# An antibody Fv against a phage head-tail adaptor

How can an antibody grip a surface where opposite charges lie side by side? The target is a putative SPP1-family phage head-tail adaptor from Paenibacillus. At the site in question, a short helix gives way to a loop in which lysine sits beside several acidic residues. A binder must accommodate these charges and replace the hydrogen bonds to water that it displaces.

Target sequence: MNAGKFKPIELWGNVETTNELLETDISANKIRTVWAELIPRTGAMLRGEADTIISKCTHKFKMRYGSGKDIEEDMWFVYRGQRFDIKFILNPRFKDESLEIFVEEVVR

Starting heavy-chain and light-chain variable domains: VH: EVQLVESGGGLVKPGGSLKLSCTASGFTFSSYPMSWVRQTPEKRLEWVAFITRSGTRQYYPDTVKGRFTISRDNAENTLYLQMSSLKSEDTAIYYCAREDRNTPAYWGLGTTLTVSS VL: DIQMTQSPSSLSASLGGRVTITCKASQDVRKSVAWYQHKPGKGPRLLIHYASTLQPGIPSRFSGSGSGRDYSFSISNLEPEDVATYYCLQTFGLDSFGAGTKLELK

Backbone model:
């Protein structure tokens, strides 16, 4: 992977915490920064997709497997104030040690 | 302090099934990914399974894929490994581990599985 | 699959001495290497992660270094409690361990 294309992306999720009364809280929190390539999907990529969930995705994040193996579909990314909801995760080429994470940008 | 306690090991014949458990305490279990790692009689360490914090994604090496299933119950602070179609090469000490920064950081004492005729 | 070739398989050293163990990865693992100490009847103990970062509570006589495919782990000022088997692990791809190094004192 070309390191010059990698950008610092915030990973967010709903995290359970315990308050001082030992009660469980669930709230949105930044989990960490992940270095990933952010790839907008072109019209050709959109027209080539047969899977309806993938066809709704606006962008693809590409990162190293070991950096992203804990990422789940109920998490989201934030980059430059824009939120990207995770829709689908692929590990298409294991020898390249990468994950491709398809997302939908939340506009407004 | 982090504590992980494995249980459910035993003697099983080839082709059999067994379910391991790992009870966690001393940390917010639902906030951490978990894994199973085994030590063979030859003293080699082999990663066996990984599960995300909420349990929605799991990963396995080809040696166990289709035979082993990792799962978790975050309400009970318990990690599981369901094993089926067991082979003699599955004989090992099985450890559960909490993953910090996608690295097994805290491990239990292990539970022993023996697969023998 | 990424393989970790760990050497030596065993070594013997004197109290107060220094030993070095190496792991060579089959491809660049971008410092995603951890080192473990393992004693019989206990779970492995994480000493070092990300090639060189000591875990909290680990004495500074343990150290790690390396990049790319080549990684080293050293113990200085050896103590009796350091008798153990040591393993490297790469976490860049699907986790894989080195074969281990058994350390004994003379």
């Amino acid at each position: 992977m070309n390191a010059g294309k990698f950008k610092p992306i915030e990973l967010w999720g709903n995290v359970e915490t315990t308050n001082e009364l030992l009660e469980t809280d669930i709230s949105a929190n930044k989990i960490r920064t992940v270095w990933a390539e952010l790839i907008p999907r072109t019209g050709a990529m959109l027209r080539g997709e047969a899977d309806t969930i993938i066809s709704k995705c606006t962008h693809k994040f590409k990162m190293r497997y070991g950096s992203g193996k804990d990422i789940e579909e109920d998490m989201w990314f934030v980059y430059r104030g824009q939120r990207f909801d995770i829709k689908f995760i692929l590990n298409p080429r294991f020898k390249d040690e990468s994950l491709e994470i398809f997302v939908e940008e939340v506009v407004r | 302090e982090v504590q992980l306690v494995e249980s459910g090991g035993g003697l099983v014949k080839p082709g059999g099934s067994l379910k391991l458990s790992c009870t966690a305490s001393g940390f917010t279990f639902s906030s951490y990914p978990m894994s199973w790692v085994r030590q063979t009689p030859e003293k080699r360490l082999e990663w066996v399974a990984f599960i995300t914090r909420s349990g929605t994604r799991q990963y396995y090496p080809d040696t166990v894929k289709g035979r082993f299933t990792i799962s978790r119950d975050n309400a009970e602070n318990t990690l599981y490994l369901q094993m089926s179609s067991l082979k003699s090469e599955d004989t090992a000490i099985y450890y559960c581990a909490r993953e910090d920064r996608n690295t097994p950081a805290y491990w239990g004492l292990g539970t022993t599985l023996t697969v023998s005729s | 699959d990424i393989q970790m070739t760990q050497s030596p398989s065993s070594l013997s050293a004197s109290l107060g001495g220094r030993v070095t163990i190496t792991c060579k990865a089959s491809q660049d693992v971008r410092k995603s290497v951890a080192w473990y100490q393992h004693k019989p009847g206990k779970g492995p103990r994480l000493l070092i992660h990300y090639a060189s970062t000591l875990q909290p509570g680990i004495p500074s006589r343990f150290s790690g270094s390396g990049s790319g495919r080549d990684y080293s782990f050293s113990i200085s000022n050896l103590e009796p409690e350091d008798v153990a088997t040591y393993y490297c692990l790469q976490t860049f791809g699907l986790d894989s361990f080195g074969a281990g190094t058994k350390l004994e004192l003379k």

Residues are numbered sequentially along each chain, without an antibody numbering scheme. All structures, and all verdicts on whether binding rises, falls or holds, come from computation rather than measurement. At each step a script makes substitutions in the best design so far, the incumbent, and the variant is compared with it.

## The rim of the site and CDR-H3

Step 1 combines heavy-chain Arg57→Phe with light-chain Arg30→Asn and Gly93→Ala. Arg57 pairs with target Glu73 and rests on Ile89, Arg30 lies against the like-charged target Arg64, and Gly93 grazes target Tyr65 and Glu97. For this binder, the combination is predicted to hinder binding, so the starting design stays.

Phe57 keeps the Ile89 contact without the salt bridge, Asn30 finds no stable partner, and Ala93 meets Glu97. Heavy-chain Thr56 also loses its hydrogen bond to target Glu72. These polar losses may explain the decline, but no substitution is isolated.

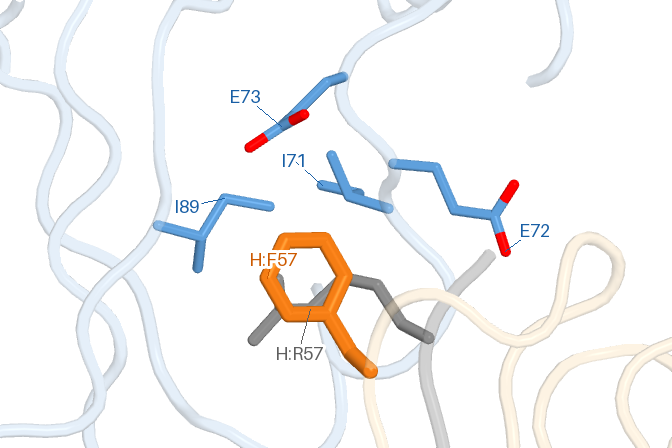
Heavy-chain Arg57→Phe, with the old side chain in gray, the new in orange, and target Ile71, Glu72, Glu73 and Ile89 in blue. Throughout, dashed lines are the polar contacts of just the one model drawn; the text follows the consensus of the predictions, so the two can differ.

Step 2 makes heavy-chain Thr103→Gln at a CDR-H3 position with no lasting target contact. The variant behaves in the model as an improved binder and becomes the incumbent. Gln103 makes no lasting contact either, so direct interactions do not explain the gain. An effect on the loop's shape is possible.

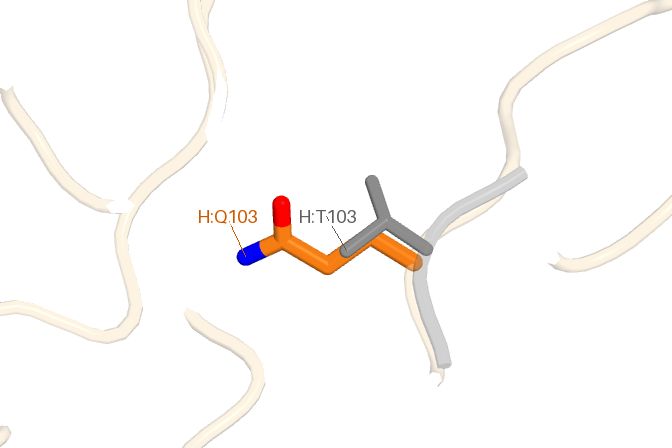
Heavy-chain Thr103→Gln, with no target residue near enough to be drawn.

Step 3 is heavy-chain Asn102→Asp. The asparagine nestles against target Lys69 and Asp70, hydrogen-bonding to both and to the backbone of Gly66. The predicted result is a major setback, and Asn102 stays.

Asp102 loses these bonds and places its negative charge beside Asp70. New contacts from heavy-chain Trp47 to target Tyr65 and from Arg57 to target Glu72 do not compensate. Although similar in shape to an amide, a carboxylate cannot donate hydrogen bonds, which probably compounds the repulsion.

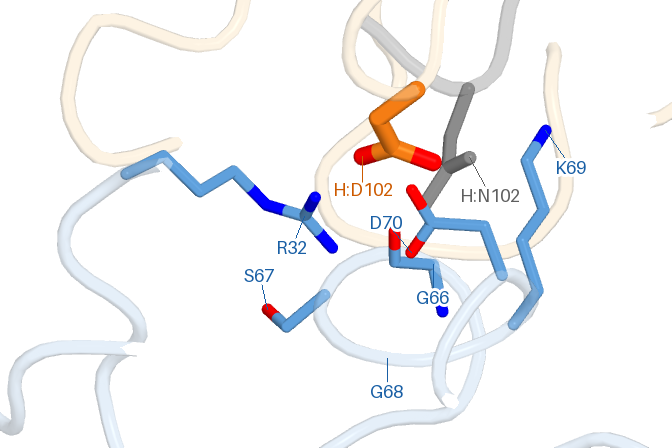
Heavy-chain Asn102→Asp beside target Arg32 and the stretch from Gly66 to Asp70.

## CDR-H2 and the light-chain edge

Step 4 introduces heavy-chain Arg53→Tyr in CDR-H2, where the arginine forms a salt bridge with target Asp70 while lying near target Arg32. With tyrosine in place, predicted binding is far weaker than for the incumbent, which is retained. The variant cannot be placed reliably on the target, so its contacts are unknown. A bulky, neutral ring is presumably a poor replacement for a flexible cation among carboxylates.

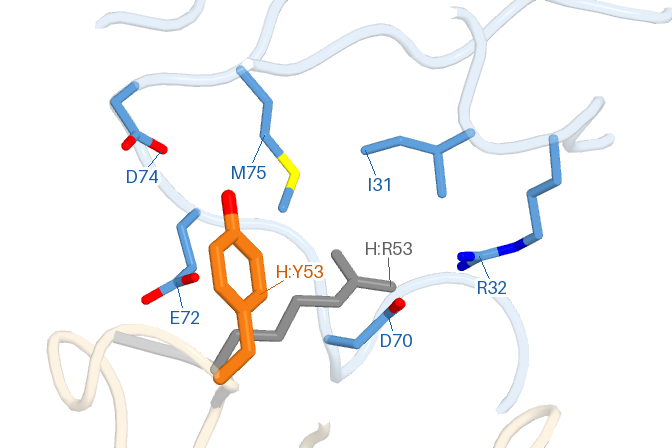
Heavy-chain Arg53→Tyr, laid onto the earlier design's pose, near target Arg32, Asp70, Glu72 and Asp74.

Step 5 tries light-chain Gly93→Lys in CDR-L3, where glycine only brushes target Tyr65. This binder is expected to hold the target less tightly than the incumbent and is set aside. Lys93 lies against target Glu97 without forming a salt bridge. The contacts give no clear cause for the decline, but they show that a nearby opposite charge does not guarantee an ion pair.

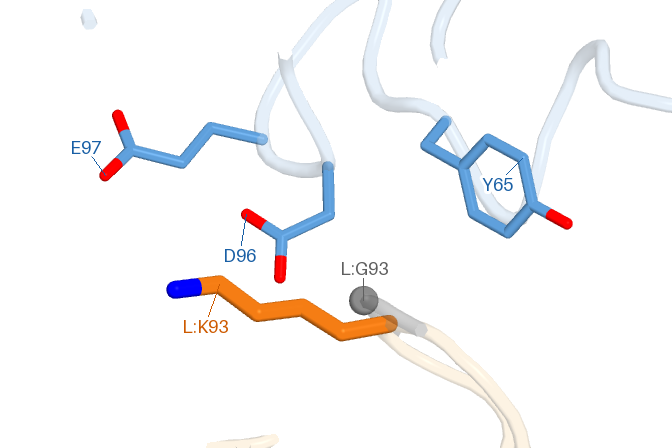
Light-chain Gly93→Lys near target Tyr65, Asp96 and Glu97.

Step 6 makes light-chain Arg30→Tyr in CDR-L1, where the arginine sits close to the positive charge of target Arg64. The substitution is predicted to help binding and is carried forward.

Tyr30 settles against target Phe6 and Trp35, with a backbone hydrogen bond to the latter. The likely benefit is twofold: a repulsion disappears, and a broad ring covers an aromatic patch. Asn30 in step 1 also removes the charge but gains no such contact.

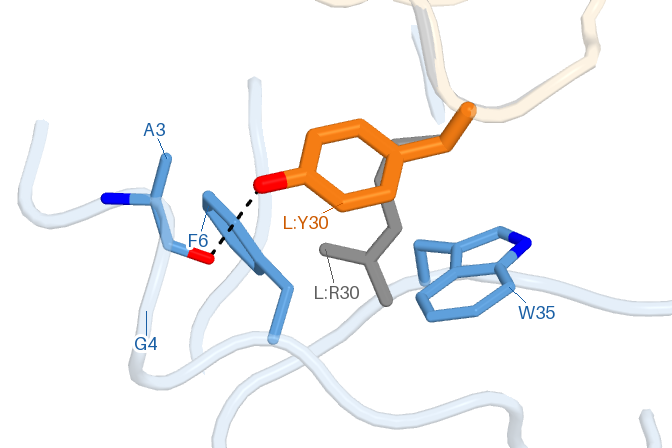
Light-chain Arg30→Tyr, with the old binder laid onto the new pose, beside target Ala3, Gly4, Phe6 and Trp35.

## Around target Arg32 and the short helix

Step 7 shortens a CDR-H3 side chain with heavy-chain Arg101→Ala. The arginine lies against target Arg32. The variant behaves computationally as the incumbent's equal and is not adopted. Ala101 still touches Arg32, although heavy-chain Asn102 loses a hydrogen bond to the target Ser67 backbone. The outer part of Arg101 apparently contributes little on balance.

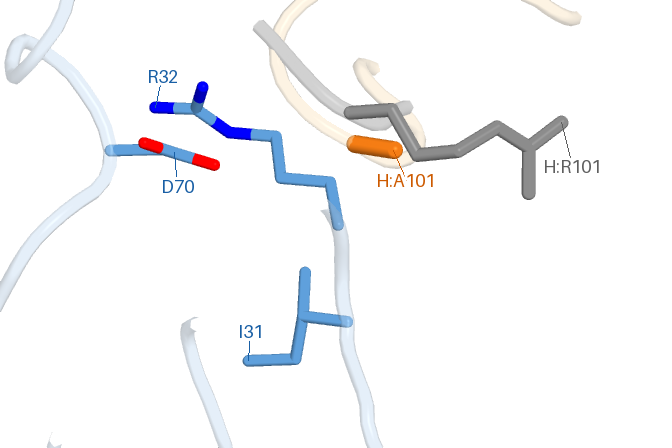
Heavy-chain Arg101→Ala near target Ile31, Arg32 and Asp70.

Step 8 is light-chain Ser32→Gln, at a CDR-L1 position with no persistent target contact. The prediction amounts to a neutral change, so serine remains. The longer glutamine skims target Arg32, Trp35 and Ser67, probably too lightly to bury useful surface.

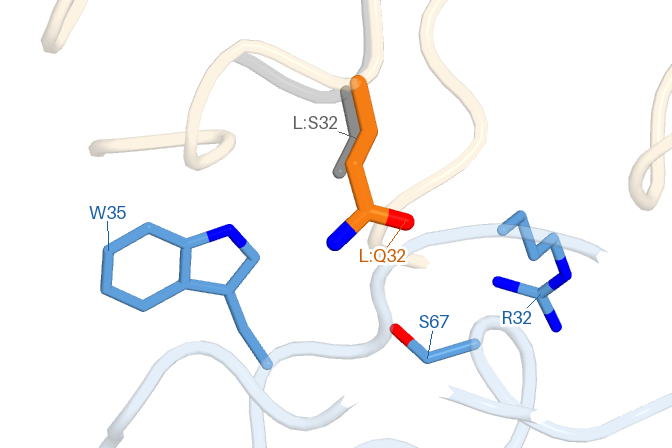
Light-chain Ser32→Gln near target Arg32, Trp35 and Ser67.

Step 9 makes light-chain Phe92→Trp in CDR-L3. Phenylalanine rests on target Phe6 and Arg64, while its backbone hydrogen-bonds to target Ser67. With tryptophan in place, modelled binding is weaker than for the incumbent, and Phe92 stays.

Trp92 keeps the Arg64 contact but loses Phe6, and its backbone bonds to Gly66 instead of Ser67. The larger ring may shift the loop out of its preferred alignment with the helix.

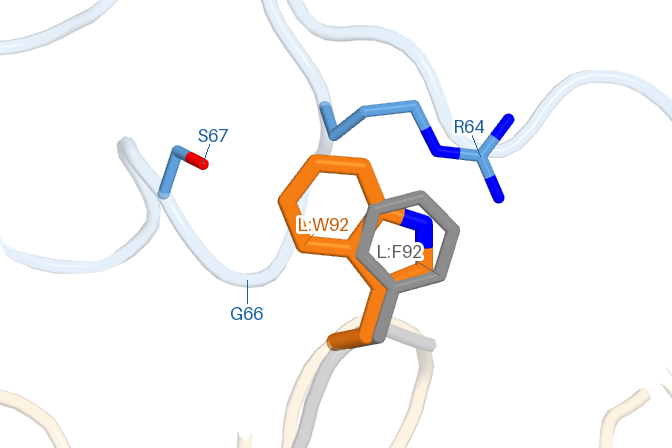
Light-chain Phe92→Trp, with the old binder laid onto the new pose, beside target Arg64, Gly66 and Ser67.

Step 10 returns to the residue touching target Arg32 with heavy-chain Arg101→Lys. By prediction, this binder should hold the target about as tightly as the incumbent, which remains in place. Lysine preserves the contact. Taken with the alanine variant, this suggests that neither the charge nor the length of this side chain matters much.

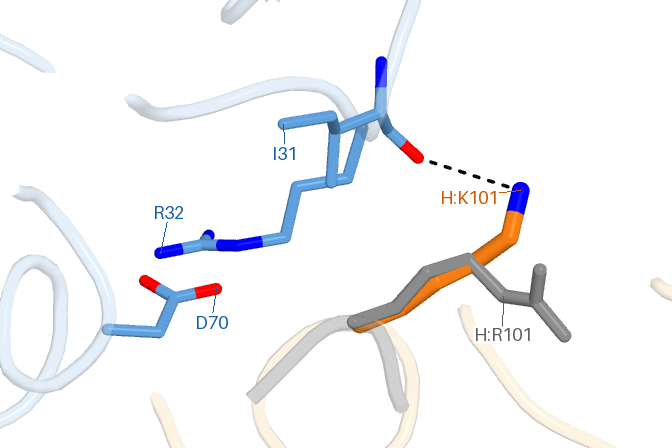
Heavy-chain Arg101→Lys near target Ile31, Arg32 and Asp70.

## CDR-H1 and the light-chain loops

Step 11 removes a hydroxyl with heavy-chain Tyr32→Phe. The tyrosine lies against target Glu16 and hydrogen-bonds to it. The substitution is computed to be binding-neutral and is not kept. Phe32 loses the bond and retains only a glancing contact. At the edge of an interface, water can often replace such a bond at little cost.

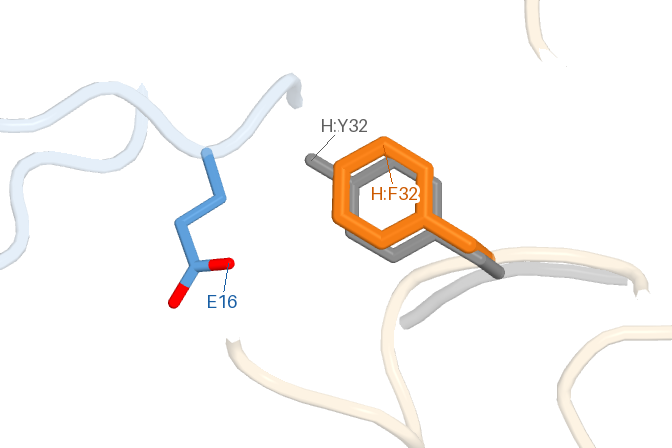
Heavy-chain Tyr32→Phe beside target Glu16.

Step 12 combines light-chain Tyr30→Val, Gly93→Val and Leu94→Gly. Tyr30 covers target Phe6 and Trp35, Gly93 grazes target Arg64 and Gly66, and Leu94 rests on target Tyr65. The variant behaves in the model as a severely compromised binder and is discarded.

Val30 keeps some contact with Trp35 but loses Phe6 and the backbone hydrogen bond. Val93 meets Arg64, while Gly94 scarcely reaches Tyr65 and Gly66. In the heavy chain, Trp47 gains contact with Tyr65, but Arg101 leaves target Arg32 and Asn102 loses its bond to target Lys69. Reduced cover of the aromatic residues is a plausible cause, though the blame cannot be divided.

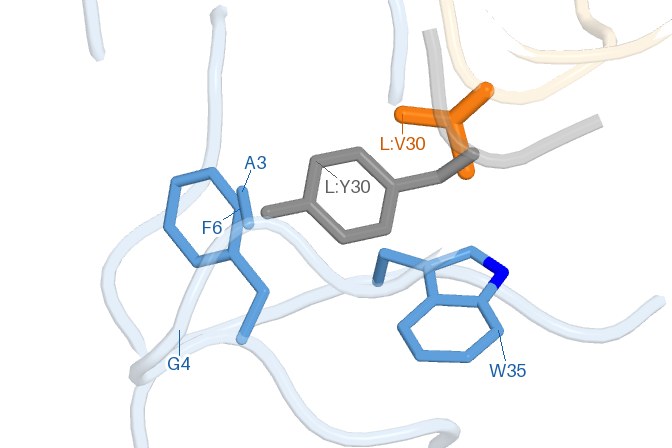
Light-chain Tyr30→Val near target Ala3, Gly4, Phe6 and Trp35.

Step 13 makes light-chain Asp95→Gln in CDR-L3, where aspartate forms a salt bridge with target Lys69. The computed outcome is a large setback, so Asp95 stays. No dependable binding geometry emerges for the variant. Lys69 is surrounded by antibody residues, and enclosing a charge without its counter-ion is costly, which may be why a neutral amide does not suffice.

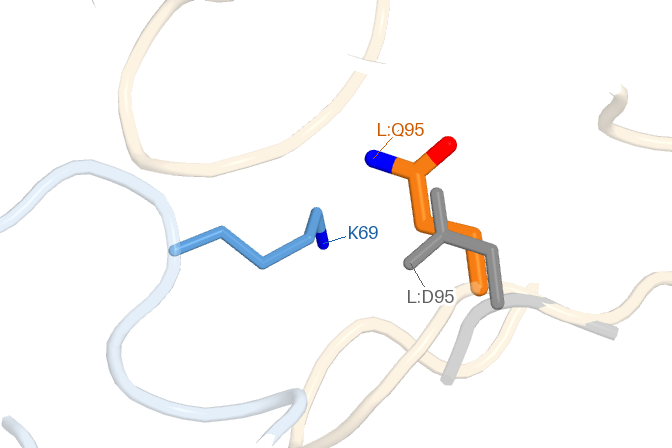
Light-chain Asp95→Gln, laid onto the earlier design's pose, beside target Lys69.

## The charged loop and its flanks

Step 14 is heavy-chain Thr56→Ser in CDR-H2, where threonine now makes only slight contact with target Glu72. With serine in place, predicted binding is about the same as for the incumbent, and threonine is retained. Ser56 hydrogen-bonds to Glu72. Both residues offer a hydroxyl, so the methyl group that distinguishes them seems unimportant.

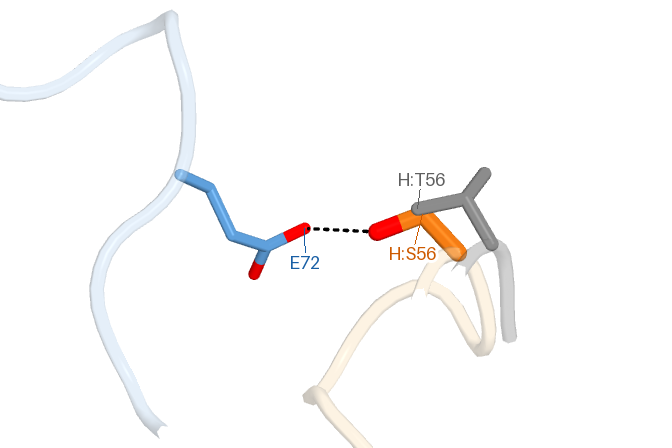
Heavy-chain Thr56→Ser beside target Glu72.

Step 15 combines heavy-chain Thr28→Lys, Tyr59→Glu and Arg101→Val. Thr28 hydrogen-bonds to target Glu16, Tyr59 lies across target Tyr65 and Lys69, and Arg101 touches target Arg32. This binder is expected to hold the target far less tightly than the incumbent and is dropped.

Lys28 pairs with Glu16, Val101 still touches Arg32, and Glu59 keeps Tyr65 but trades Lys69 for a hydrogen bond to target Asn91. Elsewhere in the heavy chain, Glu99 and Arg57 gain bonds to Lys69, while Tyr32, Arg57 and Asn102 lose theirs to Glu16, Glu73 and Lys69, respectively. Light-chain Asp1 also approaches the like-charged target Glu97. Losing the Tyr59 ring is a reasonable suspect, although it is not tested alone.

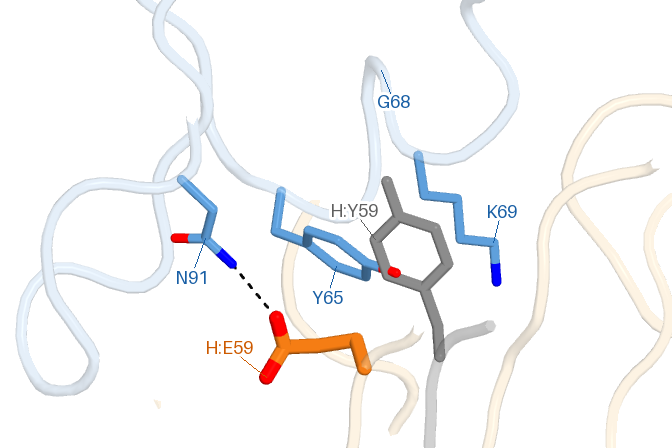
Heavy-chain Tyr59→Glu near target Tyr65, Gly68, Lys69 and Asn91.

Step 16 joins heavy-chain Phe50→Gln, Thr56→Lys and Arg57→Met. Phe50 rests on target Lys69 and Asp70, Thr56 brushes target Glu72, and Arg57 engages target Glu73 and Ile89. The set is predicted to be binding-neutral, leaving the incumbent unchanged.

Gln50 lies along Lys69 and hydrogen-bonds to its backbone. Lys56 takes over the Glu73 salt bridge, while Met57 maintains the Ile89 contact. Heavy-chain Thr28, Pro33 and Trp47 also gain packing contacts. The two jobs of Arg57 appear to be shared between neighbours, whereas in step 1 its salt bridge goes unreplaced.

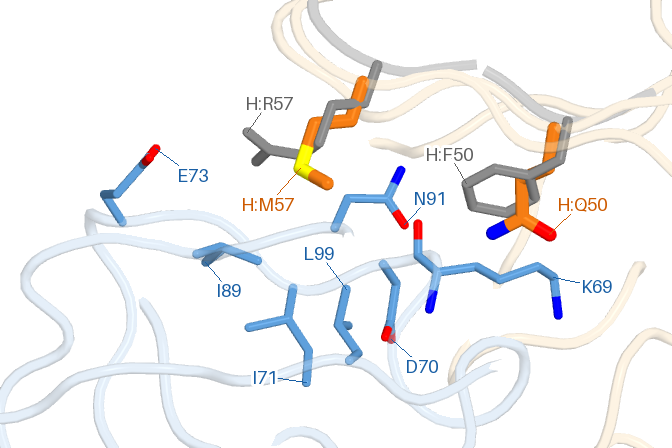
Heavy-chain Arg57→Met and Phe50→Gln near target Lys69, Asp70, Glu73 and Ile89.

Step 17 combines heavy-chain Phe50→Gln and Arg53→Lys with light-chain Phe92→Ser. Phe50 touches target Lys69 and Asp70, and Arg53 now pairs with target Glu72 and Asp74. Phe92 contacts target Phe6 and Arg64 and bonds through its backbone to Ser67. The variant behaves in the model as an improved binder, and all three substitutions enter the incumbent.

Gln50 stays against Lys69, and Lys53 preserves the salt bridges while adding a backbone hydrogen bond to Glu72. Ser92 gives up Phe6, keeps the Ser67 bonds and hydrogen-bonds to Arg64. In the heavy chain, Pro33, Trp47 and Thr56 gain contacts with Asp70, Lys69 and Glu72, respectively, while Asn102 loses its bond to the Ser67 backbone. Smaller polar residues may fit this charged surface more closely, but the credit belongs to the set.

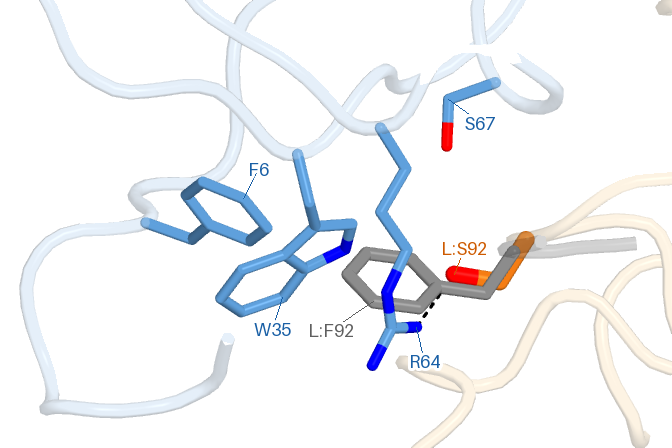
Light-chain Phe92→Ser near target Phe6, Trp35, Arg64 and Ser67.

Step 18 tries light-chain Gly93→Phe, where glycine lightly touches target Arg64, Gly66 and Lys69. The predicted effect is neutral, and glycine remains.

Phe93 lies against Arg64. Light-chain Tyr30 gains a backbone bond to target Trp35 and Leu94 meets Lys69, but Gln27 loses its bond to Arg64, so gains and losses may cancel. Since a large ring is tolerated in this background, lack of room alone is an unlikely explanation for the earlier results at position 93.

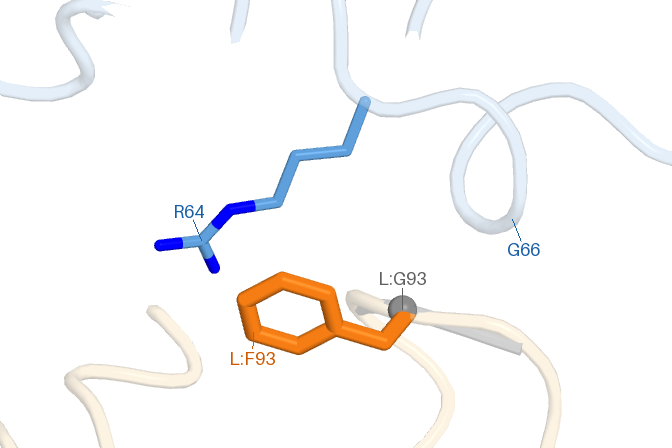
Light-chain Gly93→Phe beside target Arg64 and Gly66.

## The assembled interface

The best design is the variant from step 17, carrying heavy-chain Phe50→Gln, Arg53→Lys and Thr103→Gln with light-chain Arg30→Tyr and Phe92→Ser. It is predicted to bind far better than the starting design, and its interface is modelled with confidence.

Final sequences: VH: EVQLVESGGGLVKPGGSLKLSCTASGFTFSSYPMSWVRQTPEKRLEWVAQITKSGTRQYYPDTVKGRFTISRDNAENTLYLQMSSLKSEDTAIYYCAREDRNQPAYWGLGTTLTVSS VL: DIQMTQSPSSLSASLGGRVTITCKASQDVYKSVAWYQHKPGKGPRLLIHYASTLQPGIPSRFSGSGSGRDYSFSISNLEPEDVATYYCLQTSGLDSFGAGTKLELK

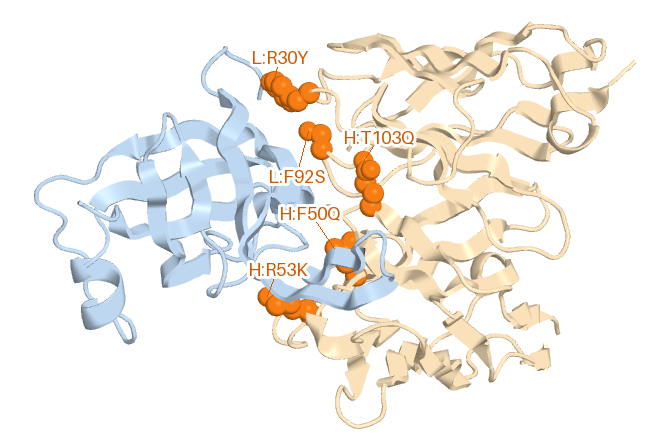
The final complex, with the target in pale blue, the binder in pale orange and side chains that differ from the start as orange spheres.

## What the target asks of a binder

At the centre, the predictions favor a carboxylate at light-chain 95 to pair with target Lys69, and a neutral amide at heavy-chain 102 beside Lys69 and Asp70. Along the acidic loop, they favor a flexible cation at heavy-chain 53, hydroxyls from heavy-chain 54 and 56 toward Glu72, and a cation at heavy-chain 57 or 56 for Glu73.

On the light-chain side, they favor an aromatic ring at 30 over target Phe6 and Trp35, and a residue at 92 that preserves backbone bonding to Ser67. Light-chain Leu94 and heavy-chain Tyr59 seem worth keeping against target Tyr65, though that evidence comes from combined substitutions, as does the support for heavy-chain Gln50 and light-chain Ser92. Heavy-chain Gln103 is favored for reasons the contacts leave open, while heavy-chain 32 and 101 and light-chain 32 tolerate the single substitutions tried.

The predictions argue against an acid at heavy-chain 102, tyrosine at heavy-chain 53, loss of the charge at light-chain 95, tryptophan at light-chain 92 and lysine at light-chain 93.